Engineer: The target is a Streptomyces nucleotidyltransferase: MTDQITYQFEDFLQRITLSDTEKLNALKQGQCLARRIEQRSEVRECLITGSMVRSTAIRKFSDVDIVAVMEPGDQLAHSEPAALVSAIARILREMEPDVQVSENAVRVTLMDGRVVDVLASVHLGINAEGDEEYRIPTARQEGWEIYAPEAQNRRIREATQLLGEDFKRLIRLCKWWSKTHRQPISSHEIELAAYETFPRKIPELSRAVVEFSDSLRRQIEGSSPAQAELLNFNRLAREAYDKQTLGDIQKSSELWGRIFGDEFTAVIT

The starting minibinder is: SLADVRRIVRDNRDEVIAELLKVDAEDESLRRAIERLKANGAEIDLDDIMTVALLVIAAAGDGENPPSIQRFLAFLRRKAAQ

Co-folded model of the target and the binder:
Amino acid sequence: MTDQITYQFEDFLQRITLSDTEKLNALKQGQCLARRIEQRSEVRECLITGSMVRSTAIRKFSDVDIVAVMEPGDQLAHSEPAALVSAIARILREMEPDVQVSENAVRVTLMDGRVVDVLASVHLGINAEGDEEYRIPTARQEGWEIYAPEAQNRRIREATQLLGEDFKRLIRLCKWWSKTHRQPISSHEIELAAYETFPRKIPELSRAVVEFSDSLRRQIEGSSPAQAELLNFNRLAREAYDKQTLGDIQKSSELWGRIFGDEFTAVIT
Amino acid sequence: SLADVRRIVRDNRDEVIAELLKVDAEDESLRRAIERLKANGAEIDLDDIMTVALLVIAAAGDGENPPSIQRFLAFLRRKAAQ
């Protein structure tokens, strides 16, 4: 018999995973904006990428991600990271009324509330593994970093092939936790850490959350607030799992609810 | 319906991939998605194939569609009727 905790996890995952209709609508909005951006002489092409493409998106919080590949003719935009962000922001402000720079990306909020993140880039070439590489501004726009969205897509695809759909489900759970706790780690960091945590096998999801949260707290060095949230995530998950294995289902459910919030404990009708 | 599309992709994987590879899209995002499909071969997972199919459907308008997109939509309609 499936226990209550396993049922709650499955039910919660259904609540936070986009339907095919929701995903289609998001992709339509992304393609529409991408086509408008591509008409600009400053822009070589746009690519839709991110969690919508990798099938790791969650309801409420996941954006459509566009990489705008800029034409090399604007030497100032290509020589200064901040100038590249400003150039794409200027283009987007001519198209949409709600445009906000957020770190190294430009966030467009469409009339229906859909968020599209646009990341300006310069094409660098193809790496030794055959993946396209781009140069993007760092988060503070003071330097450059290498970005390979196709390599990210491939890593998630390969891990899913090896580990099954529970790999993507784990990523969705952890993204939801992060988004509801003021995002102590990015969605990109979650995907990378998941890929690195489970080399051969992913256990049952509640245990997988314990193992993954432990891996995250060890992998992420740094700021006191973010580290404190990661430690609390791991502590609560361990306690919730221990109560579950001891048969204290009500206490386990309460602890999982503190991690994932009301949507985890909500009654299904 | 999209439930029909997901079933068609699941039940006709290789044929769906073959039909997607025939799409000749002006949209760079879609074109690159199809090139990824070509490069990854038979090991690509169902959700990734479904994502490419959704990108083709998303590129389709209410009015005139490019011939290659129309052929893919007609393929889906034929499979839905089976």

Analyst: All structures and binding outcomes here are computed predictions, with no measurements behind them.

Engineer: The first variant changes the binder's arginine 6 to proline, arginine 32 to isoleucine and aspartate 47 to serine. Arg6 forms a salt bridge with target Asp20, Arg32 with Glu45 and Glu132, and Asp47 with Lys168. Is the combination neutral for predicted binding?

Analyst: No, it's predicted to be highly detrimental, so the starting design remains the current lead. No reliable bound arrangement emerges. Losing those salt bridges probably hurts, and proline may disrupt helix 1, but the blame can't be divided among the mutations.

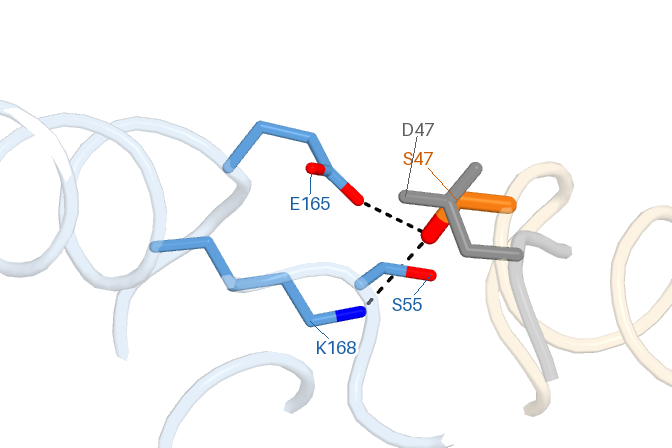
Binder aspartate 47 to serine, with the old side chain gray, the new one orange, and target Ser55, Glu165 and Lys168 blue. In every panel, a dashed line is a polar contact in that particular model; the description keeps to bonds found in a majority of the models.

Engineer: Take arginine 6 to isoleucine, serine 29 to tyrosine and leucine 55 to tyrosine. Arg6 pairs with target Asp20, and Ser29, in helix 3, hydrogen-bonds to the backbone of target Ile48. Leu55, in helix 4, rests on target Leu27. What do these mutations do to binding?

Analyst: They sharply weaken predicted binding, leaving the binder's placement uncertain. Either tyrosine might crowd its neighbors, or the missing arginine might account for the loss alone.

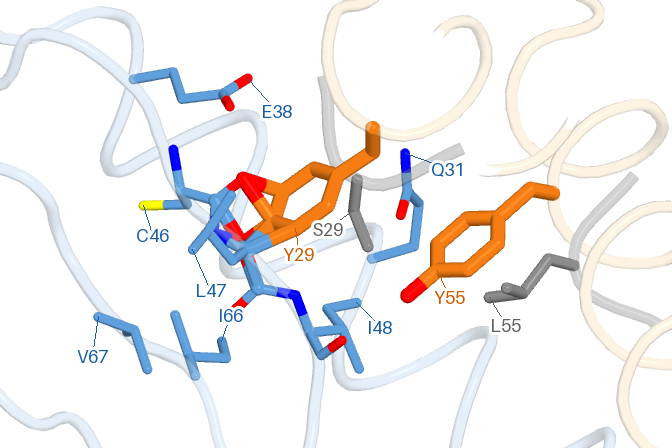
Binder serine 29 to tyrosine and leucine 55 to tyrosine, with target residues including Gln31, Glu38 and Ile48.

Engineer: Ala58, in binder helix 4, sits against target Leu27 and Lys28. My colleague expects alanine 58 to glutamate to bind more poorly than the current lead. Is that true?

Analyst: Yes, the prediction backs your colleague by a wide margin. There is no dependable complex to inspect, but a methyl group probably fits where a longer, charged side chain cannot, even with a lysine nearby.

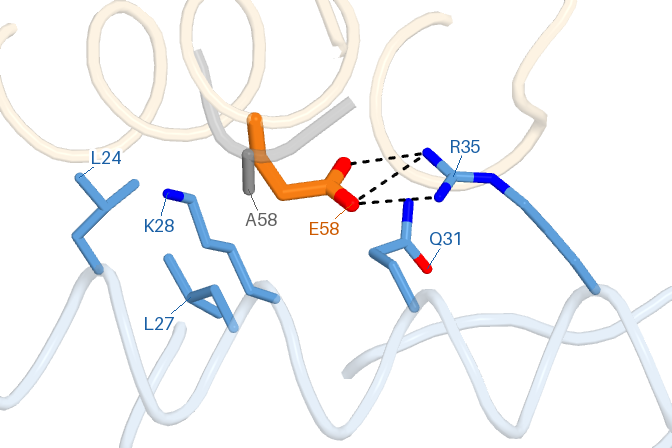
Binder alanine 58 to glutamate, near target Leu24, Leu27, Lys28 and Gln31.

Engineer: Asp48, in the same helix, lies against target Arg157. Can you tell me whether aspartate 48 to leucine damages the interface?

Analyst: Yes, predicted binding suffers. Leucine still lies against Arg157, so the contacts don't explain the drop. A carboxylate may simply suit that positive neighbor better than a hydrocarbon does.

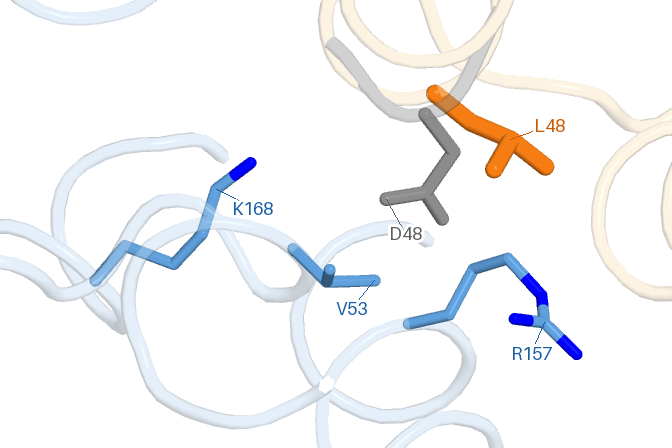
Binder aspartate 48 to leucine, with target Val53, Arg157 and Lys168.

Engineer: Determine whether binding rises after arginine 6 to tyrosine alone, which replaces the binder's salt-bridge partner for target Asp20.

Analyst: No, predicted binding falls steeply, and the binder finds no well-defined position. Tyrosine cannot supply a positive charge, which suggests that this pairing helps anchor helix 1.

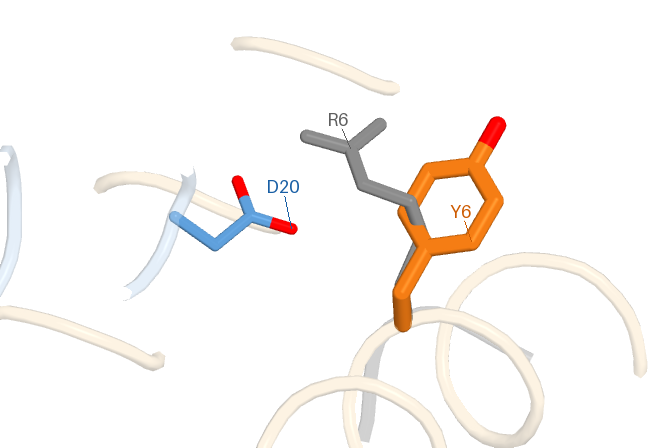
Binder arginine 6 to tyrosine, beside target Asp20.

Engineer: Met50, in binder helix 4, also touches target Asp20. Tell me whether methionine 50 to leucine gains or loses affinity.

Analyst: Neither; predicted affinity is about the same, and the current lead keeps methionine. Leucine only grazes Asp20, so close packing here seems dispensable.

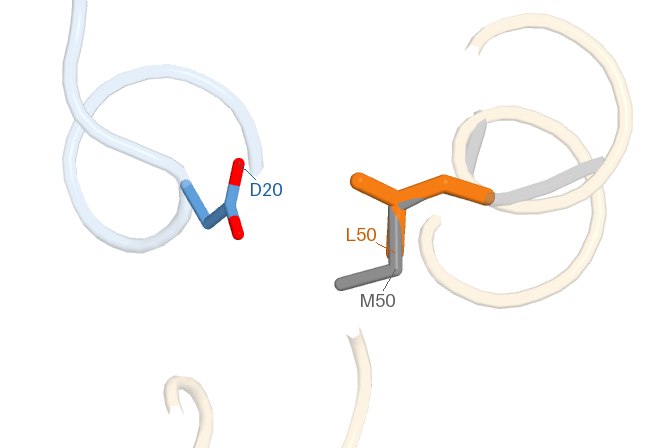
Binder methionine 50 to leucine, beside target Asp20.

Engineer: Consider arginine 6 to glutamate, asparagine 40 to phenylalanine and glutamate 43 to serine. Arg6 pairs with target Asp20. In helix 3, Asn40 brushes target Arg157, and the Glu43 backbone hydrogen-bonds to target Gln161. Is this variant neutral?

Analyst: No, it's predicted to be very detrimental. Glu6 puts a negative charge beside Asp20, and Ser43 only skims Arg157 and Gln161. Phe40 does settle against Arg157, which also gains a salt bridge with binder Asp48. Charge reversal plausibly outweighs those additions, consistent with the other Arg6 replacements, though this variant doesn't isolate it.

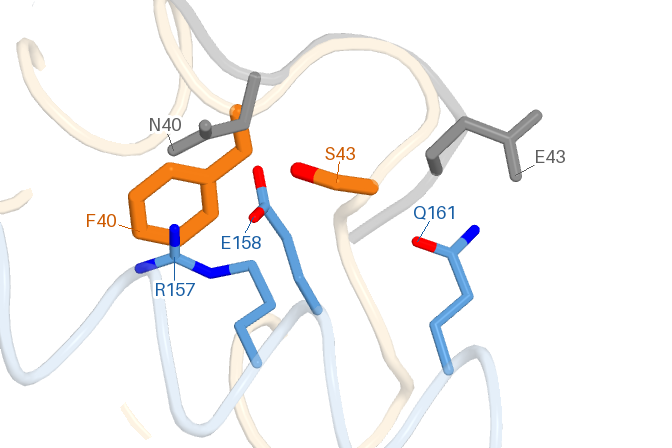
Binder asparagine 40 to phenylalanine and glutamate 43 to serine, with target Arg157, Glu158 and Gln161.

Engineer: Back at the binder methionine resting on target Asp20, what does methionine 50 to glutamate do to binding?

Analyst: It greatly weakens predicted binding, with no trustworthy complex. Since uncharged leucine is tolerated, repulsion between glutamate and Asp20 is a likelier cause than lost methionine packing.

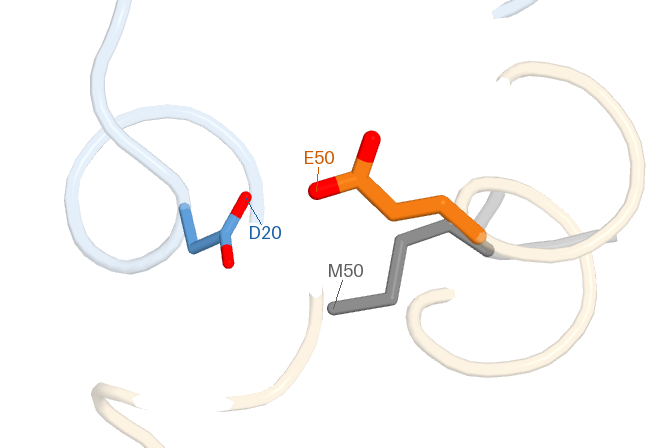
Binder methionine 50 to glutamate, beside target Asp20.

Engineer: Asp47, in binder helix 4, touches target Ser55 and pairs with Lys168, but also sits near the target's negative Glu165. Is my colleague right to expect poorer binding from aspartate 47 to leucine?

Analyst: Yes, modelled binding is far poorer, and the new contacts can't be assigned. The attraction to Lys168 apparently matters more than any repulsion from Glu165.

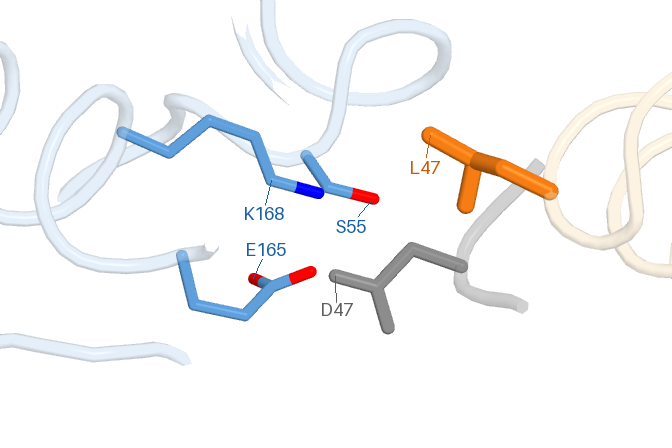
Binder aspartate 47 to leucine, with target Ser55, Glu165 and Lys168.

Engineer: Would alanine 58 to tryptophan damage the interface, where the binder's alanine meets target Leu27 and Lys28?

Analyst: Yes, binding is expected to suffer badly, and no convincing arrangement appears. With both a charged and an aromatic replacement faring poorly, limited room is the simplest inference.

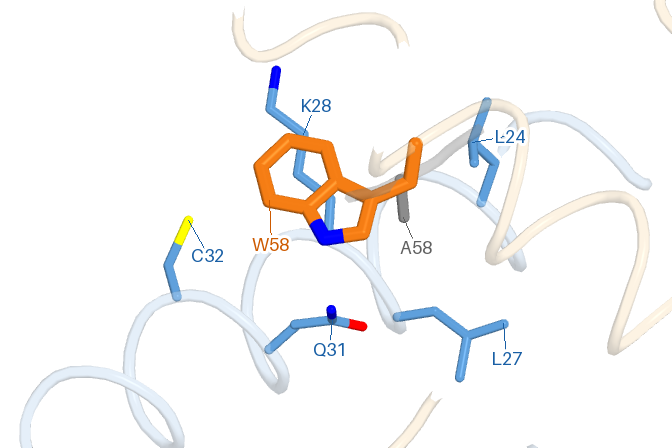
Binder alanine 58 to tryptophan, near target Leu27, Lys28, Gln31 and Cys32.

Engineer: Determine whether binding rises after aspartate 47 to histidine, at the binder position paired with target Lys168.

Analyst: No, computed binding falls a long way, leaving the geometry unresolved. Histidine is polar but lacks the negative charge, as do leucine and serine. Polarity alone therefore seems insufficient.

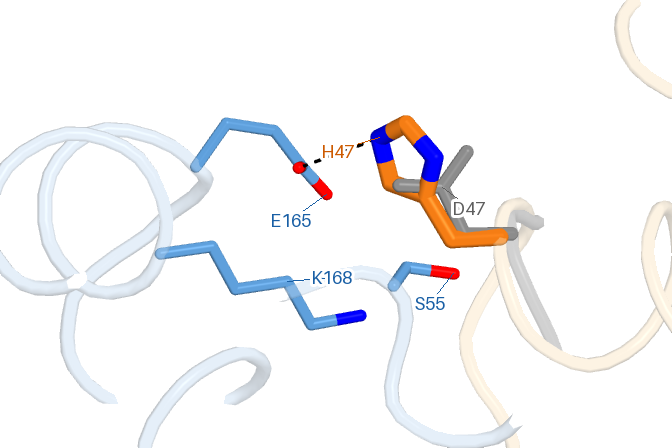
Binder aspartate 47 to histidine, with target Ser55, Glu165 and Lys168.

Engineer: Binder Leu55 contacts target Leu27, and its backbone hydrogen-bonds to target Gln31. Does leucine 55 to phenylalanine gain or lose affinity?

Analyst: It gains predicted affinity and becomes the current lead. Phe55 keeps both interactions and also presses against target Gln31, Ile48 and Val53. The larger ring probably covers this mostly hydrophobic patch more fully. Tyrosine here came with other mutations, so its own effect remains unknown.

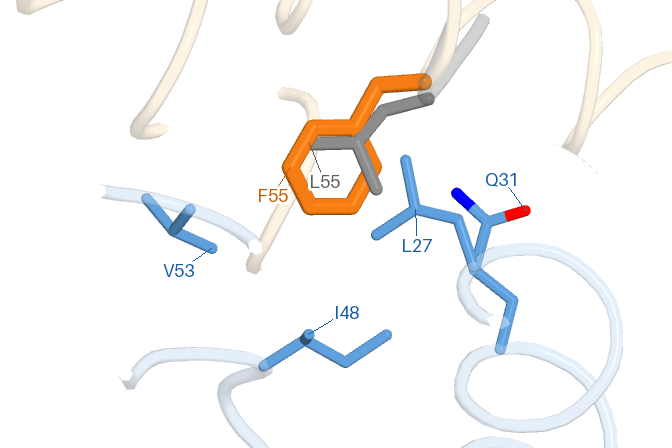
Binder leucine 55 to phenylalanine, with target Leu27, Gln31, Ile48 and Val53.

Engineer: Ile44, in the binder loop before helix 4, makes only light contact with target Arg157. With Phe55 in place, is isoleucine 44 to tyrosine neutral?

Analyst: No, it's predicted to be highly beneficial, and Tyr44 joins the current lead. It lies against Arg157, and aromatic rings generally suit arginine's flat, positive end, which may explain the gain. Elsewhere, binder Glu43 comes near the like charge of target Glu158, and binder Glu28 loses its packing against target Glu45, apparently at tolerable cost.

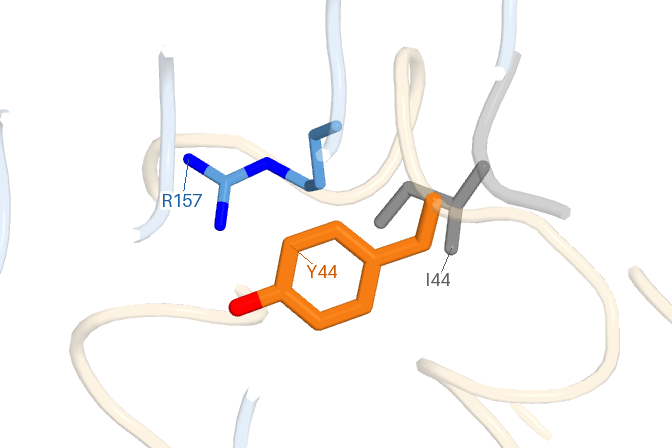
Binder isoleucine 44 to tyrosine, beside target Arg157.

Engineer: On that lead, take glutamate 28 to serine, glycine 61 to glutamate and aspartate 62 to asparagine. Glu28, in helix 3, touches target Glu38 and sits near target Glu45. Gly61 and Asp62, in helix 4, have no consistent target contacts. What happens to binding?

Analyst: Predicted binding strengthens, and all three mutations are kept. Ser28 hydrogen-bonds to Glu38, Glu61 forms a salt bridge with target Lys28, and Asn62 hydrogen-bonds to that lysine's backbone and to target Gln31. Binder Asp27 trades its salt bridge with target Arg35 for a hydrogen bond and packing with Gln31, while binder Ser29 recovers its bond to the target Ile48 backbone. Reduced repulsion and new polar contacts probably both help, but no single mutation can take the credit.

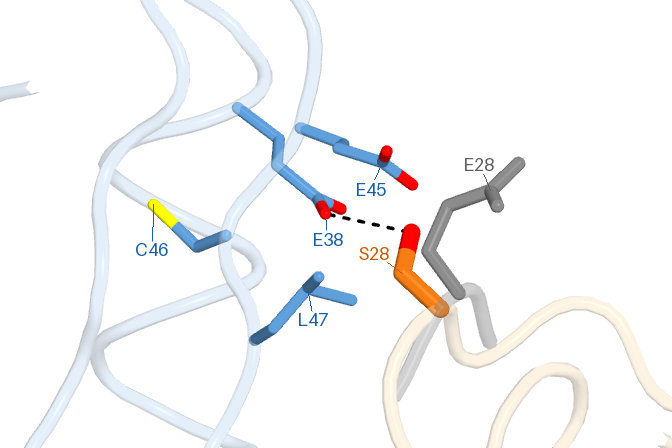
Binder glutamate 28 to serine, with target Glu38, Glu45, Cys46 and Leu47.

Engineer: Which variant ranks highest overall?

Analyst: The one carrying Ser28, Tyr44, Phe55, Glu61 and Asn62, whose confidently predicted interface ranks far above the start: SLADVRRIVRDNRDEVIAELLKVDAEDSSLRRAIERLKANGAEYDLDDIMTVALFVIAAAENGENPPSIQRFLAFLRRKAAQ

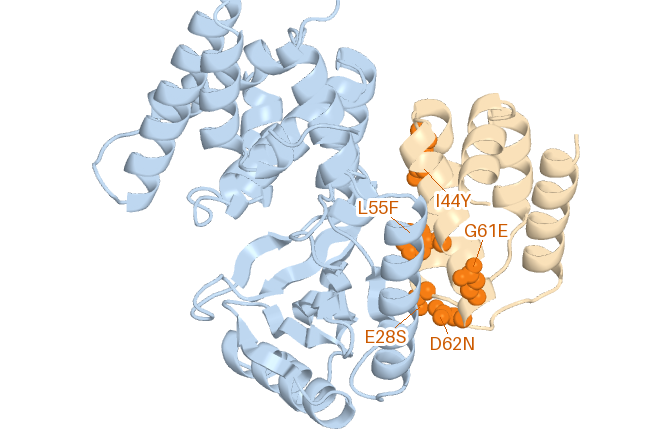
The whole final complex, with the target pale blue, the binder pale orange and side chains that differ from the start as orange spheres.

Engineer: What does this target want from a binder?

Analyst: The predictions favor a hydrophobic center ringed by matched charges. Binder Leu2, Leu54 and Ile57 cover target Leu24, phenylalanine at 55 reaches target Leu27, Ile48 and Val53, and a small alanine suits 58. Around them, the binder does best with positive Arg6 facing target Asp20, negative Asp47 facing target Lys168, and aromatic Tyr44 against target Arg157. Ser28, Glu61 and Asn62 are favored as a group, serving target Glu38, Lys28 and Gln31.

Binder position 50 accepts methionine or leucine. The predictions argue against an acid there, bulk at 58, leucine in place of Asp48, and giving up the charge at 6 or 47.